# Editing an antibody Fv against a Halteria RING-type E3 ubiquitin transferase

The surface this antibody Fv covered was mostly loop: one stretch carrying acidic residues, alanines and a tyrosine, and another mixing hydrophobic and basic side chains, with a helical tryptophan nearby. It belonged to a RING-type E3 ubiquitin transferase from Halteria grandinella, and the sequence may represent only one domain.

Target: MDDTSSQGTPAWVQRCSIISKYVKIGEEDVACAICYAAFKDGEDTSTLKCKHQFHPDCVKEWFKKKAICPVCRASARY

Starting Fv: VH: EVKLLESGGGLVKPGGSLKLSCTASGIYIRMLEMSWVRQIPEKRLEWVASINHDSKLYYPDSVAGRFTISRDNVRNILYLQMSSLRSEDTALYYCARGIFRDYWGQGTLVTVSS VL: DIVMTQAAFSNPVTLGTSASISCRSTKSVENSDGDEWFYWYLQKPGQSPQLLIYQADVLASGVPNRFSSSGSGTDFTLRISRVEAEDVGVYYCAQTVELPLTFGGGTKLEIK

Folding the sequences together gives this model.
């Protein structure tokens, strides 16, 4: 696992999600549930263990406070 | 910018039915928990219904069997179908987003009176 | 059902001084994971409720840090330092640790 990024992301935030490239399949948009903007094909997404997806920067800001998924209430801590 | 706009309130007789709408923009409601909460003017708040991210439905006993929450994910509209209305259902009905109810619309007034 | 109890009125406060609003629940709002599913909302005159605090002590976005909440389990206190005229309204506590979701009866903050 990479260490904290140049933006000072806490290590436990990095361990709470998996970053991967979004691949758009079909016509329906999938959106970040924090900022509500649709993902673009090929952009990075953070996926929590509960499988909900967010923009990496959105997750970083959200989890500075508490590690709770804003969609389903699941704890995001490992 | 997120907007939630409730509509469909009005005057109805006891035993009647009414369908409320909450039109959402700036968010996709299909991926969020959404709730209806009502308020007797300048009095307490009462939770009425929720639909979670998996579209499971939740109600308190006071409205179970009489109210149905639903949503149209294509039109991005949340609904509350109310039936067998009673005078104690008179309230301002808000829709609210998310598991923390961190954004509320302005409400639509339902009056149940003989 | 978890009953959330608040006094209907706070003691009137002078602008620029501190205020406290209390909430008590009939059952702990802490779940088995140690998370407290407890909230404070403000309803200003003529407006819809707005979230102030979630998860017992986390300020919602845009809420000034002169608001804070303390307590645990069944007993919580909202503190407002340096009360401003815009703070007038009714403050509600709420819990979502179990269904039905319940709100306190509200405490009206008054300025002397």

All structures and binding outcomes here were computational estimates, and none was measured. Binder residues carry H: or L: for the heavy or light chain, and target residues have no prefix. Numbering runs sequentially along each chain, without an antibody scheme. Each round began from the best design so far, called the reference.

## Round 1: H:M31L, H:E33L, H:R97S and L:Y54I

The combination of H:M31L, H:E33L, H:R97S and L:Y54I was strongly disfavored by the calculation. In the starting model, H:E33 in CDR-H1 formed a salt bridge with R73, and H:R97 in CDR-H3 lay against Y36 and hydrogen-bonded to it. H:M31 only grazed A31 and V71, as framework residue L:Y54 did K65. The edited Fv could not be placed reliably. Removing the polar partners of R73 and Y36 was a plausible cause, though no edit was isolated.

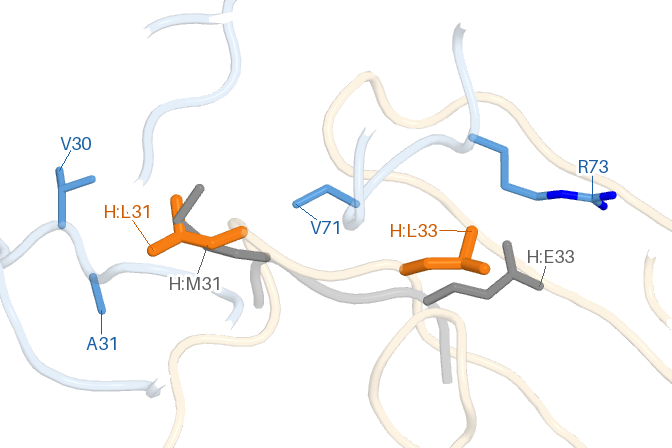
H:M31L and H:E33L near V30, A31, V71 and R73, with old side chains gray, new ones orange and target residues blue. Each close-up shows one of several predicted models, with close polar atoms joined by dashes; only those that persist from model to model count as bonds in the text.

## Round 2: H:H53Y and H:R97K

With H:H53Y and H:R97K, the Fv was predicted to bind better and became the reference. In CDR-H2, the tyrosine kept the histidine's contacts with V71 and C72 and also reached the target's H52. H:K97 preserved both the packing and the hydrogen bond to Y36, although H:L32 eased away from that ring. The larger aromatic's reach may have explained the gain, but the lysine could also have contributed.

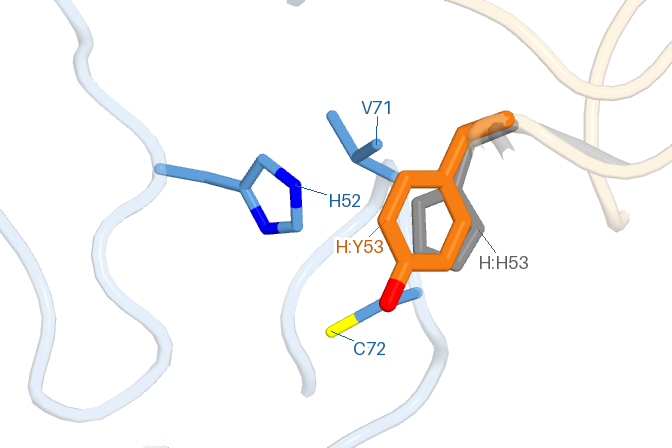
H:H53Y beside target residues H52, V71 and C72.

## Round 3: H:F100P

Predicted affinity decreased sharply with H:F100P. The phenylalanine in CDR-H3 had rested against W62, and the proline variant gave no dependable model of the complex. Proline removes the aromatic face and restricts the backbone, so either lost packing or a distorted loop could have been responsible.

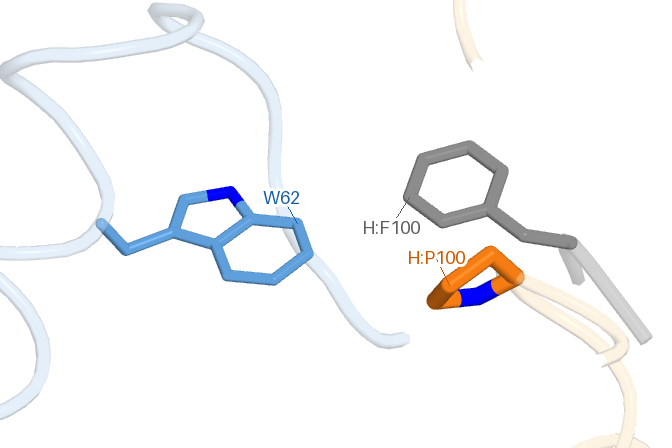
H:F100P beside the target's W62.

## Round 4: H:Y28F and H:M31D

The CDR-H1 pair H:Y28F and H:M31D was predicted to bind worse. H:F28 stayed against D29 and A31 but lacked the tyrosine's hydrogen bond to D29. H:M31 had covered V30 and A31 in this reference, whereas aspartate merely brushed V71. Nearby, H:R30 lost its packing and salt bridge with E28. A carboxylate probably suited the neighborhood of E28 and D29 poorly, but this round could not separate the edits.

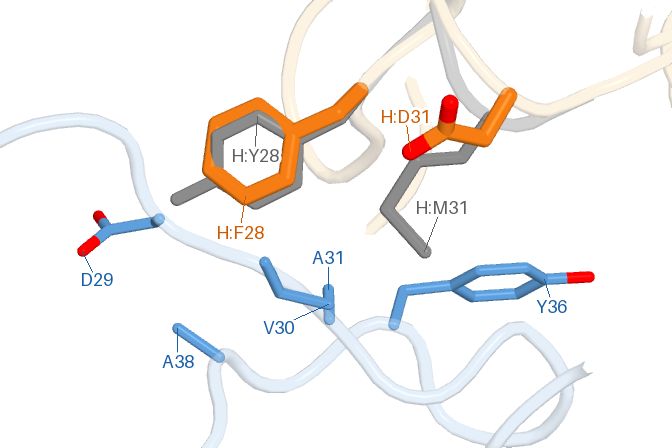
H:Y28F and H:M31D with target residues D29, V30, A31, Y36 and A38.

## Round 5: H:R30Y and H:M31W

The calculation heavily disfavored H:R30Y together with H:M31W. H:R30 had paired with E28 and hydrogen-bonded to the backbone of D29, while H:M31 lay over V30 and A31. No trustworthy binding geometry emerged for the variant. Adjacent aromatics may have crowded this loop, and tyrosine could not replace the arginine's charge.

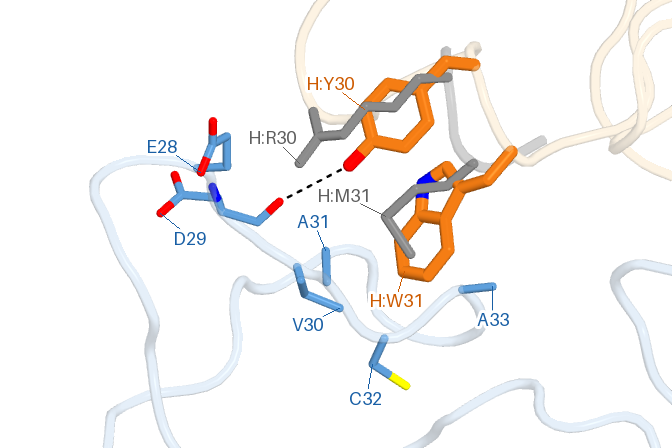
H:R30Y and H:M31W along the target segment from E28 to A33.

## Round 6: H:M31Q

H:M31Q increased predicted affinity and was carried forward. Glutamine retained the methionine's packing against V30 and A31 and added a hydrogen bond to the backbone of A31. The two side chains have similar reach, so the likely advantage was an amide tip that could engage the target's exposed main chain without adding charge or much bulk.

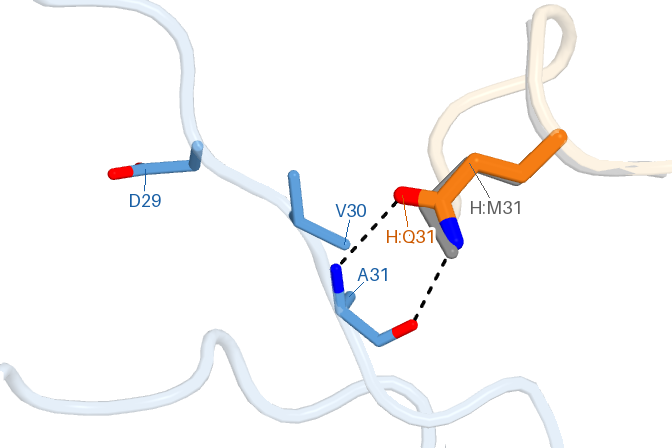
H:M31Q beside target residues D29, V30 and A31.

## Round 7: H:L32F

H:L32F was favored by the calculation and joined the reference. Leucine had only skimmed A33 and Y36, whereas the larger ring settled against both, probably filling that space better.

The interface also shifted elsewhere. L:T96 in CDR-L3 gained hydrogen bonding to R73, H:E33 lost its salt bridge to that arginine, and the like-charged H:R101 no longer sat close to it. H:Q31 lost its packing against V30. Part of the benefit may therefore have been indirect.

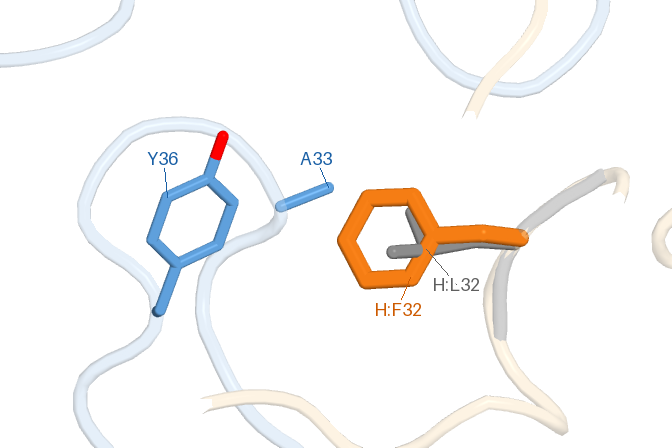
H:L32F with the target's A33 and Y36.

## Round 8: L:D57T

Predicted affinity was essentially unchanged by L:D57T, and the reference kept its aspartate. That CDR-L2 residue had formed a salt bridge with K66, which threonine hardly reached. The pair apparently contributed little overall, as often happens when water competes for surface charges.

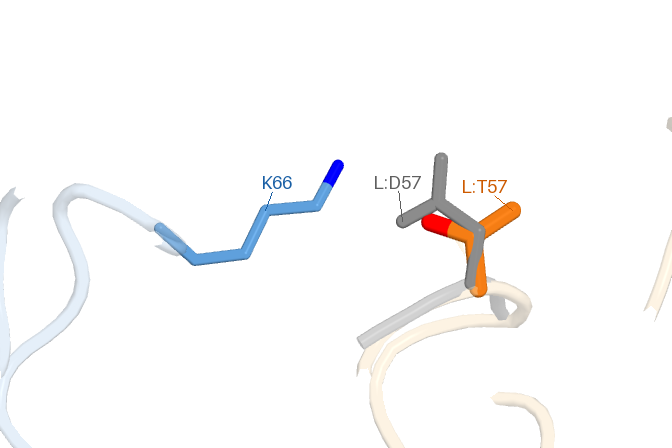
L:D57T beside the target's K66.

## Round 9: H:I99T

The H:I99T variant was predicted to bind much worse. Isoleucine in CDR-H3 had lain against P70 and R73, and threonine kept only the R73 contact. Both side chains are beta-branched, but threonine is shorter and carries a hydroxyl. So large an effect from a single edit suggested that this site needed nonpolar bulk.

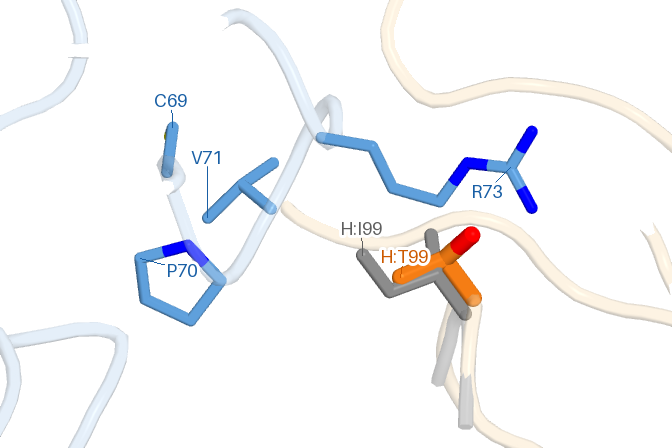
H:I99T among target residues C69, P70, V71 and R73.

## Round 10: H:F100I and L:D57Y

Combining H:F100I with L:D57Y caused a large decrease in predicted affinity. H:F100 had spanned W62 and I68, whereas isoleucine made only glancing contact with W62. L:Y57 gave up the K66 salt bridge and found no stable partner. H:I99 gained contact with V71, but H:R101 again approached the like-charged R73. Because losing the same salt bridge had been tolerated in round 8, the missing ring at H:100 was the likelier cause, although a cost from the bulky tyrosine remained possible.

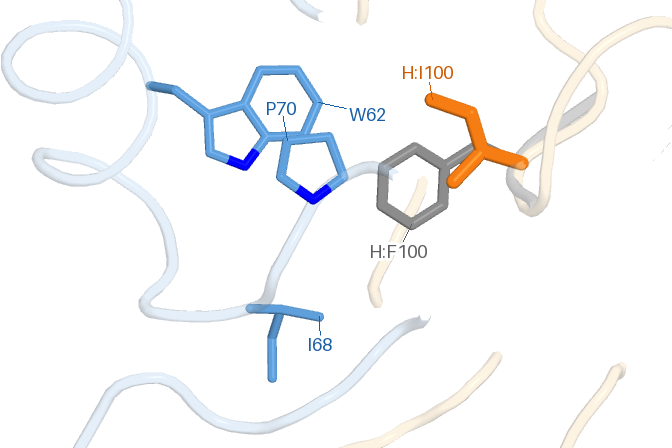
H:F100I with target residues W62, I68 and P70.

## Round 11: H:Y28F

On its own, H:Y28F was neither favored nor disfavored by the calculation, and it was not retained. The ring still rested on D29 and A31, so the lost hydrogen bond to D29 seemed dispensable. This pointed to H:M31D as the more probable liability in round 4, though the reference had changed in between.

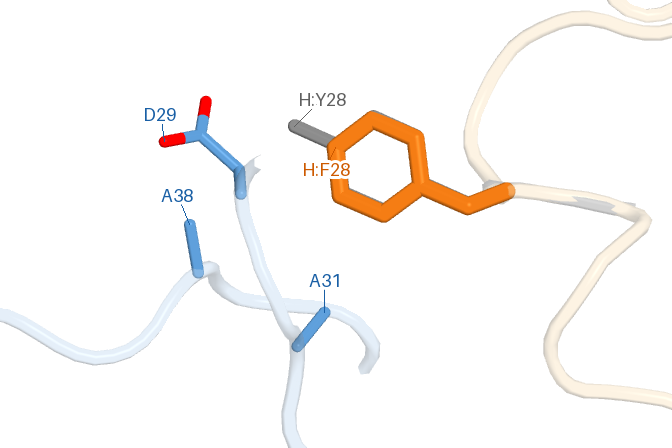
H:Y28F near target residues D29, A31 and A38.

## Round 12: H:G26V, H:E33D, L:W37D and L:T96D

The Fv carrying H:G26V, H:E33D, L:W37D and L:T96D was predicted to bind better, and all four edits entered the reference. In CDR-L1, L:W37 had contacted I68 and R73; aspartate let go of I68 but stayed against R73 and formed a salt bridge with it. L:D96 replaced the threonine's hydrogen bonding to R73 with another salt bridge. H:V26 leaned on Y36, which glycine had scarcely met. H:D33 just brushed V71, where the glutamate had no longer held any steady contact.

Around them, H:I99 traded P70 for C72, and H:F100 reached R73. K66 left L:Q55 and L:D57 and paired with L:D35. Surrounding R73 with carboxylates was an attractive explanation, but its effect could not be separated from the added packing at Y36.

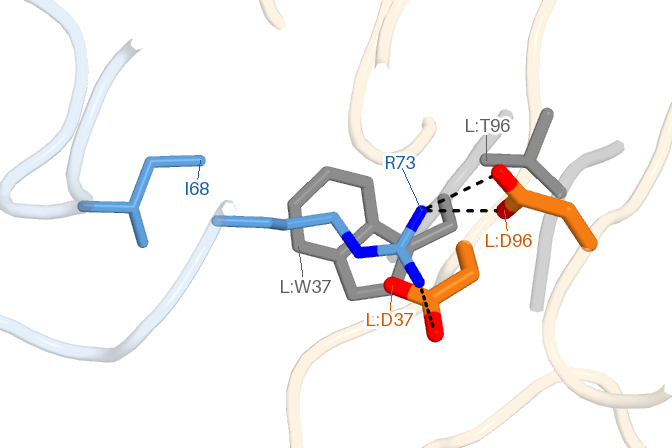
L:W37D and L:T96D with the target's I68 and R73.

## Round 13: H:R30K, H:F100L, H:Y103N and L:D37A

Predicted affinity fell steeply with H:R30K, H:F100L, H:Y103N and L:D37A. H:K30 kept the E28 salt bridge but lost the hydrogen bond to the D29 backbone. H:L100 held W62 while giving up I68 and R73, and L:A37 lost the salt bridge and most of the contact with R73. H:103, in CDR-H3, stayed marginal to Y36 with either side chain. Several losses probably added up, in unknown proportions.

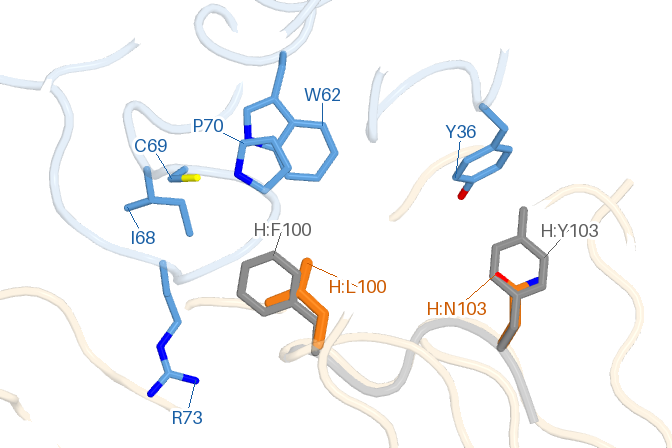
H:F100L and H:Y103N with target residues including Y36, W62, I68 and R73.

## Round 14: H:I27S and H:I99D

Together, H:I27S and H:I99D were strongly disfavored by the calculation. H:I27 in CDR-H1 had rested on Y36, and H:I99 on C72 and R73. The variant's placement was too uncertain to read new contacts. An aspartate near R73 might seem complementary, but the result agreed with the need for nonpolar bulk inferred in round 9. The serine may have added to the damage.

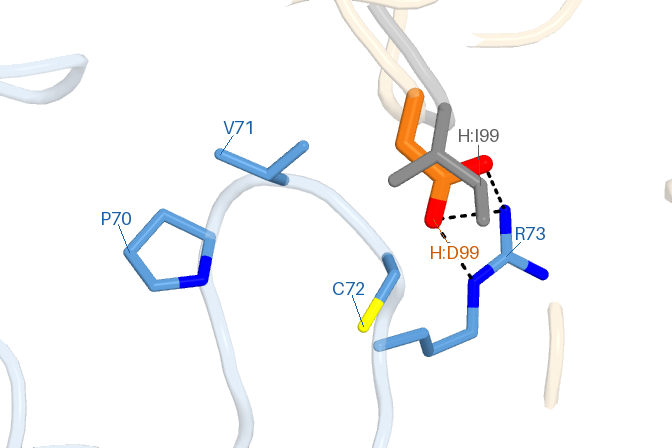
H:I99D beside target residues P70, V71, C72 and R73.

## Round 15: H:F32L and H:Y53Q

With H:F32L and H:Y53Q, the Fv was predicted to bind worse. Leucine lost the ring's packing against A33 and Y36, leaving only a light touch on A33. H:Q53 still met the target's H52 and V71 but no longer C72. The result fitted round 7 in reverse, although the glutamine's share was unresolved.

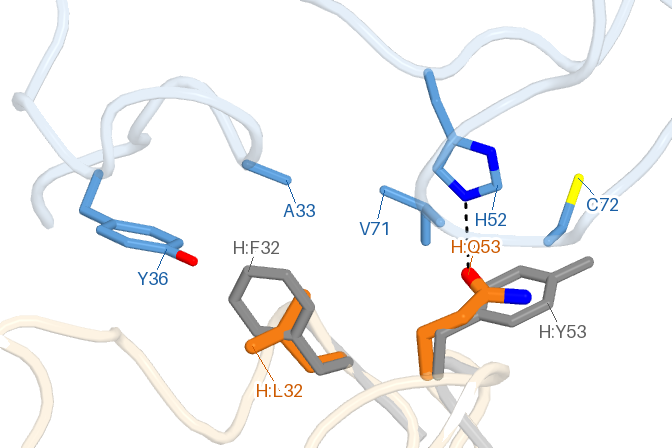
H:F32L and H:Y53Q with target residues A33, Y36, H52, V71 and C72.

## Round 16: L:D35E

L:D35E left predicted affinity about where it was, so the reference stood. The longer CDR-L1 side chain preserved the salt bridge to K66 and added packing against that lysine. The extra contact brought no evident benefit, and either acid appeared adequate.

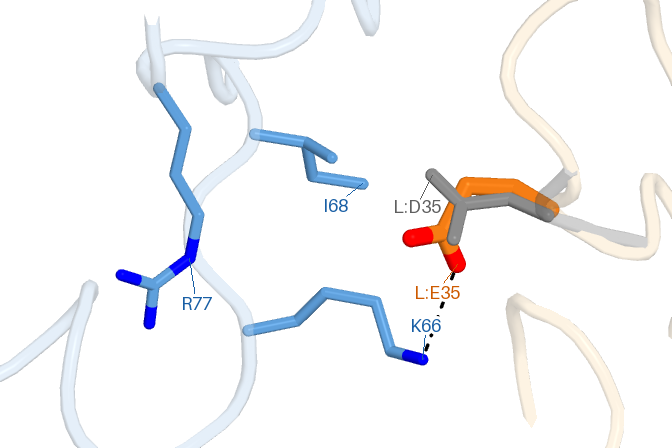
L:D35E near target residues K66, I68 and R77.

## The resulting design

The best design was the reference established in round 12, which had a confidently modelled interface and was predicted to bind far better than the starting Fv. It carried H:G26V, H:M31Q, H:L32F, H:E33D, H:H53Y, H:R97K, L:W37D and L:T96D.

Final Fv: VH: EVKLLESGGGLVKPGGSLKLSCTASVIYIRQFDMSWVRQIPEKRLEWVASINYDSKLYYPDSVAGRFTISRDNVRNILYLQMSSLRSEDTALYYCAKGIFRDYWGQGTLVTVSS VL: DIVMTQAAFSNPVTLGTSASISCRSTKSVENSDGDEDFYWYLQKPGQSPQLLIYQADVLASGVPNRFSSSGSGTDFTLRISRVEAEDVGVYYCAQDVELPLTFGGGTKLEIK

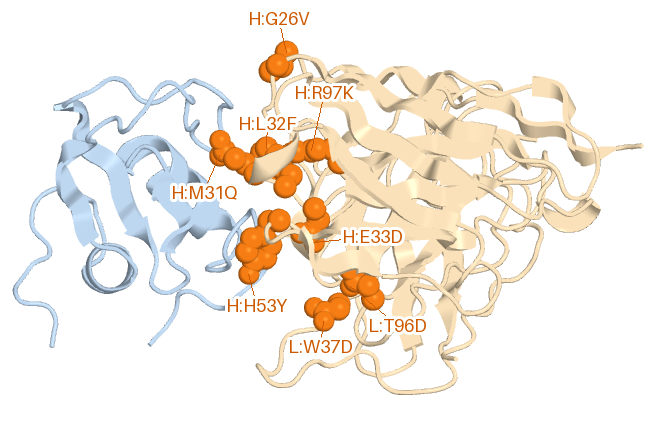
The whole final complex, with the target pale blue, the binder pale orange and side chains that differ from the start as orange spheres.

## What the predictions favored for this target

The predictions favored a hydrophobic CDR-H3, with isoleucine at H:99 against C72 and R73, and phenylalanine at H:100 across W62, I68 and R73. Single edits supported both choices. Acidic partners for R73 were accommodated on the light chain, at L:37 and L:96, and a tyrosine at H:53 covered the target's H52, V71 and C72, though that evidence came from combined edits.

Along the target loop from E28 to Y36, the clearest predicted gains came from glutamine at H:31, which bonded to the A31 backbone, and phenylalanine at H:32, which covered A33 and Y36. The best design also gathered H:V26, H:I27 and H:K97 around Y36, and used H:R30 to engage both E28 and the D29 backbone.

The hydroxyl of H:Y28, the charge at L:57 and the length of the acid at L:35 mattered little when tested. The predictions argued against polar residues at H:99 and against losing the ring at H:100. Less directly, they also disfavored replacing H:R30, removing the acid at L:37, or putting an acidic or very bulky side chain at H:31.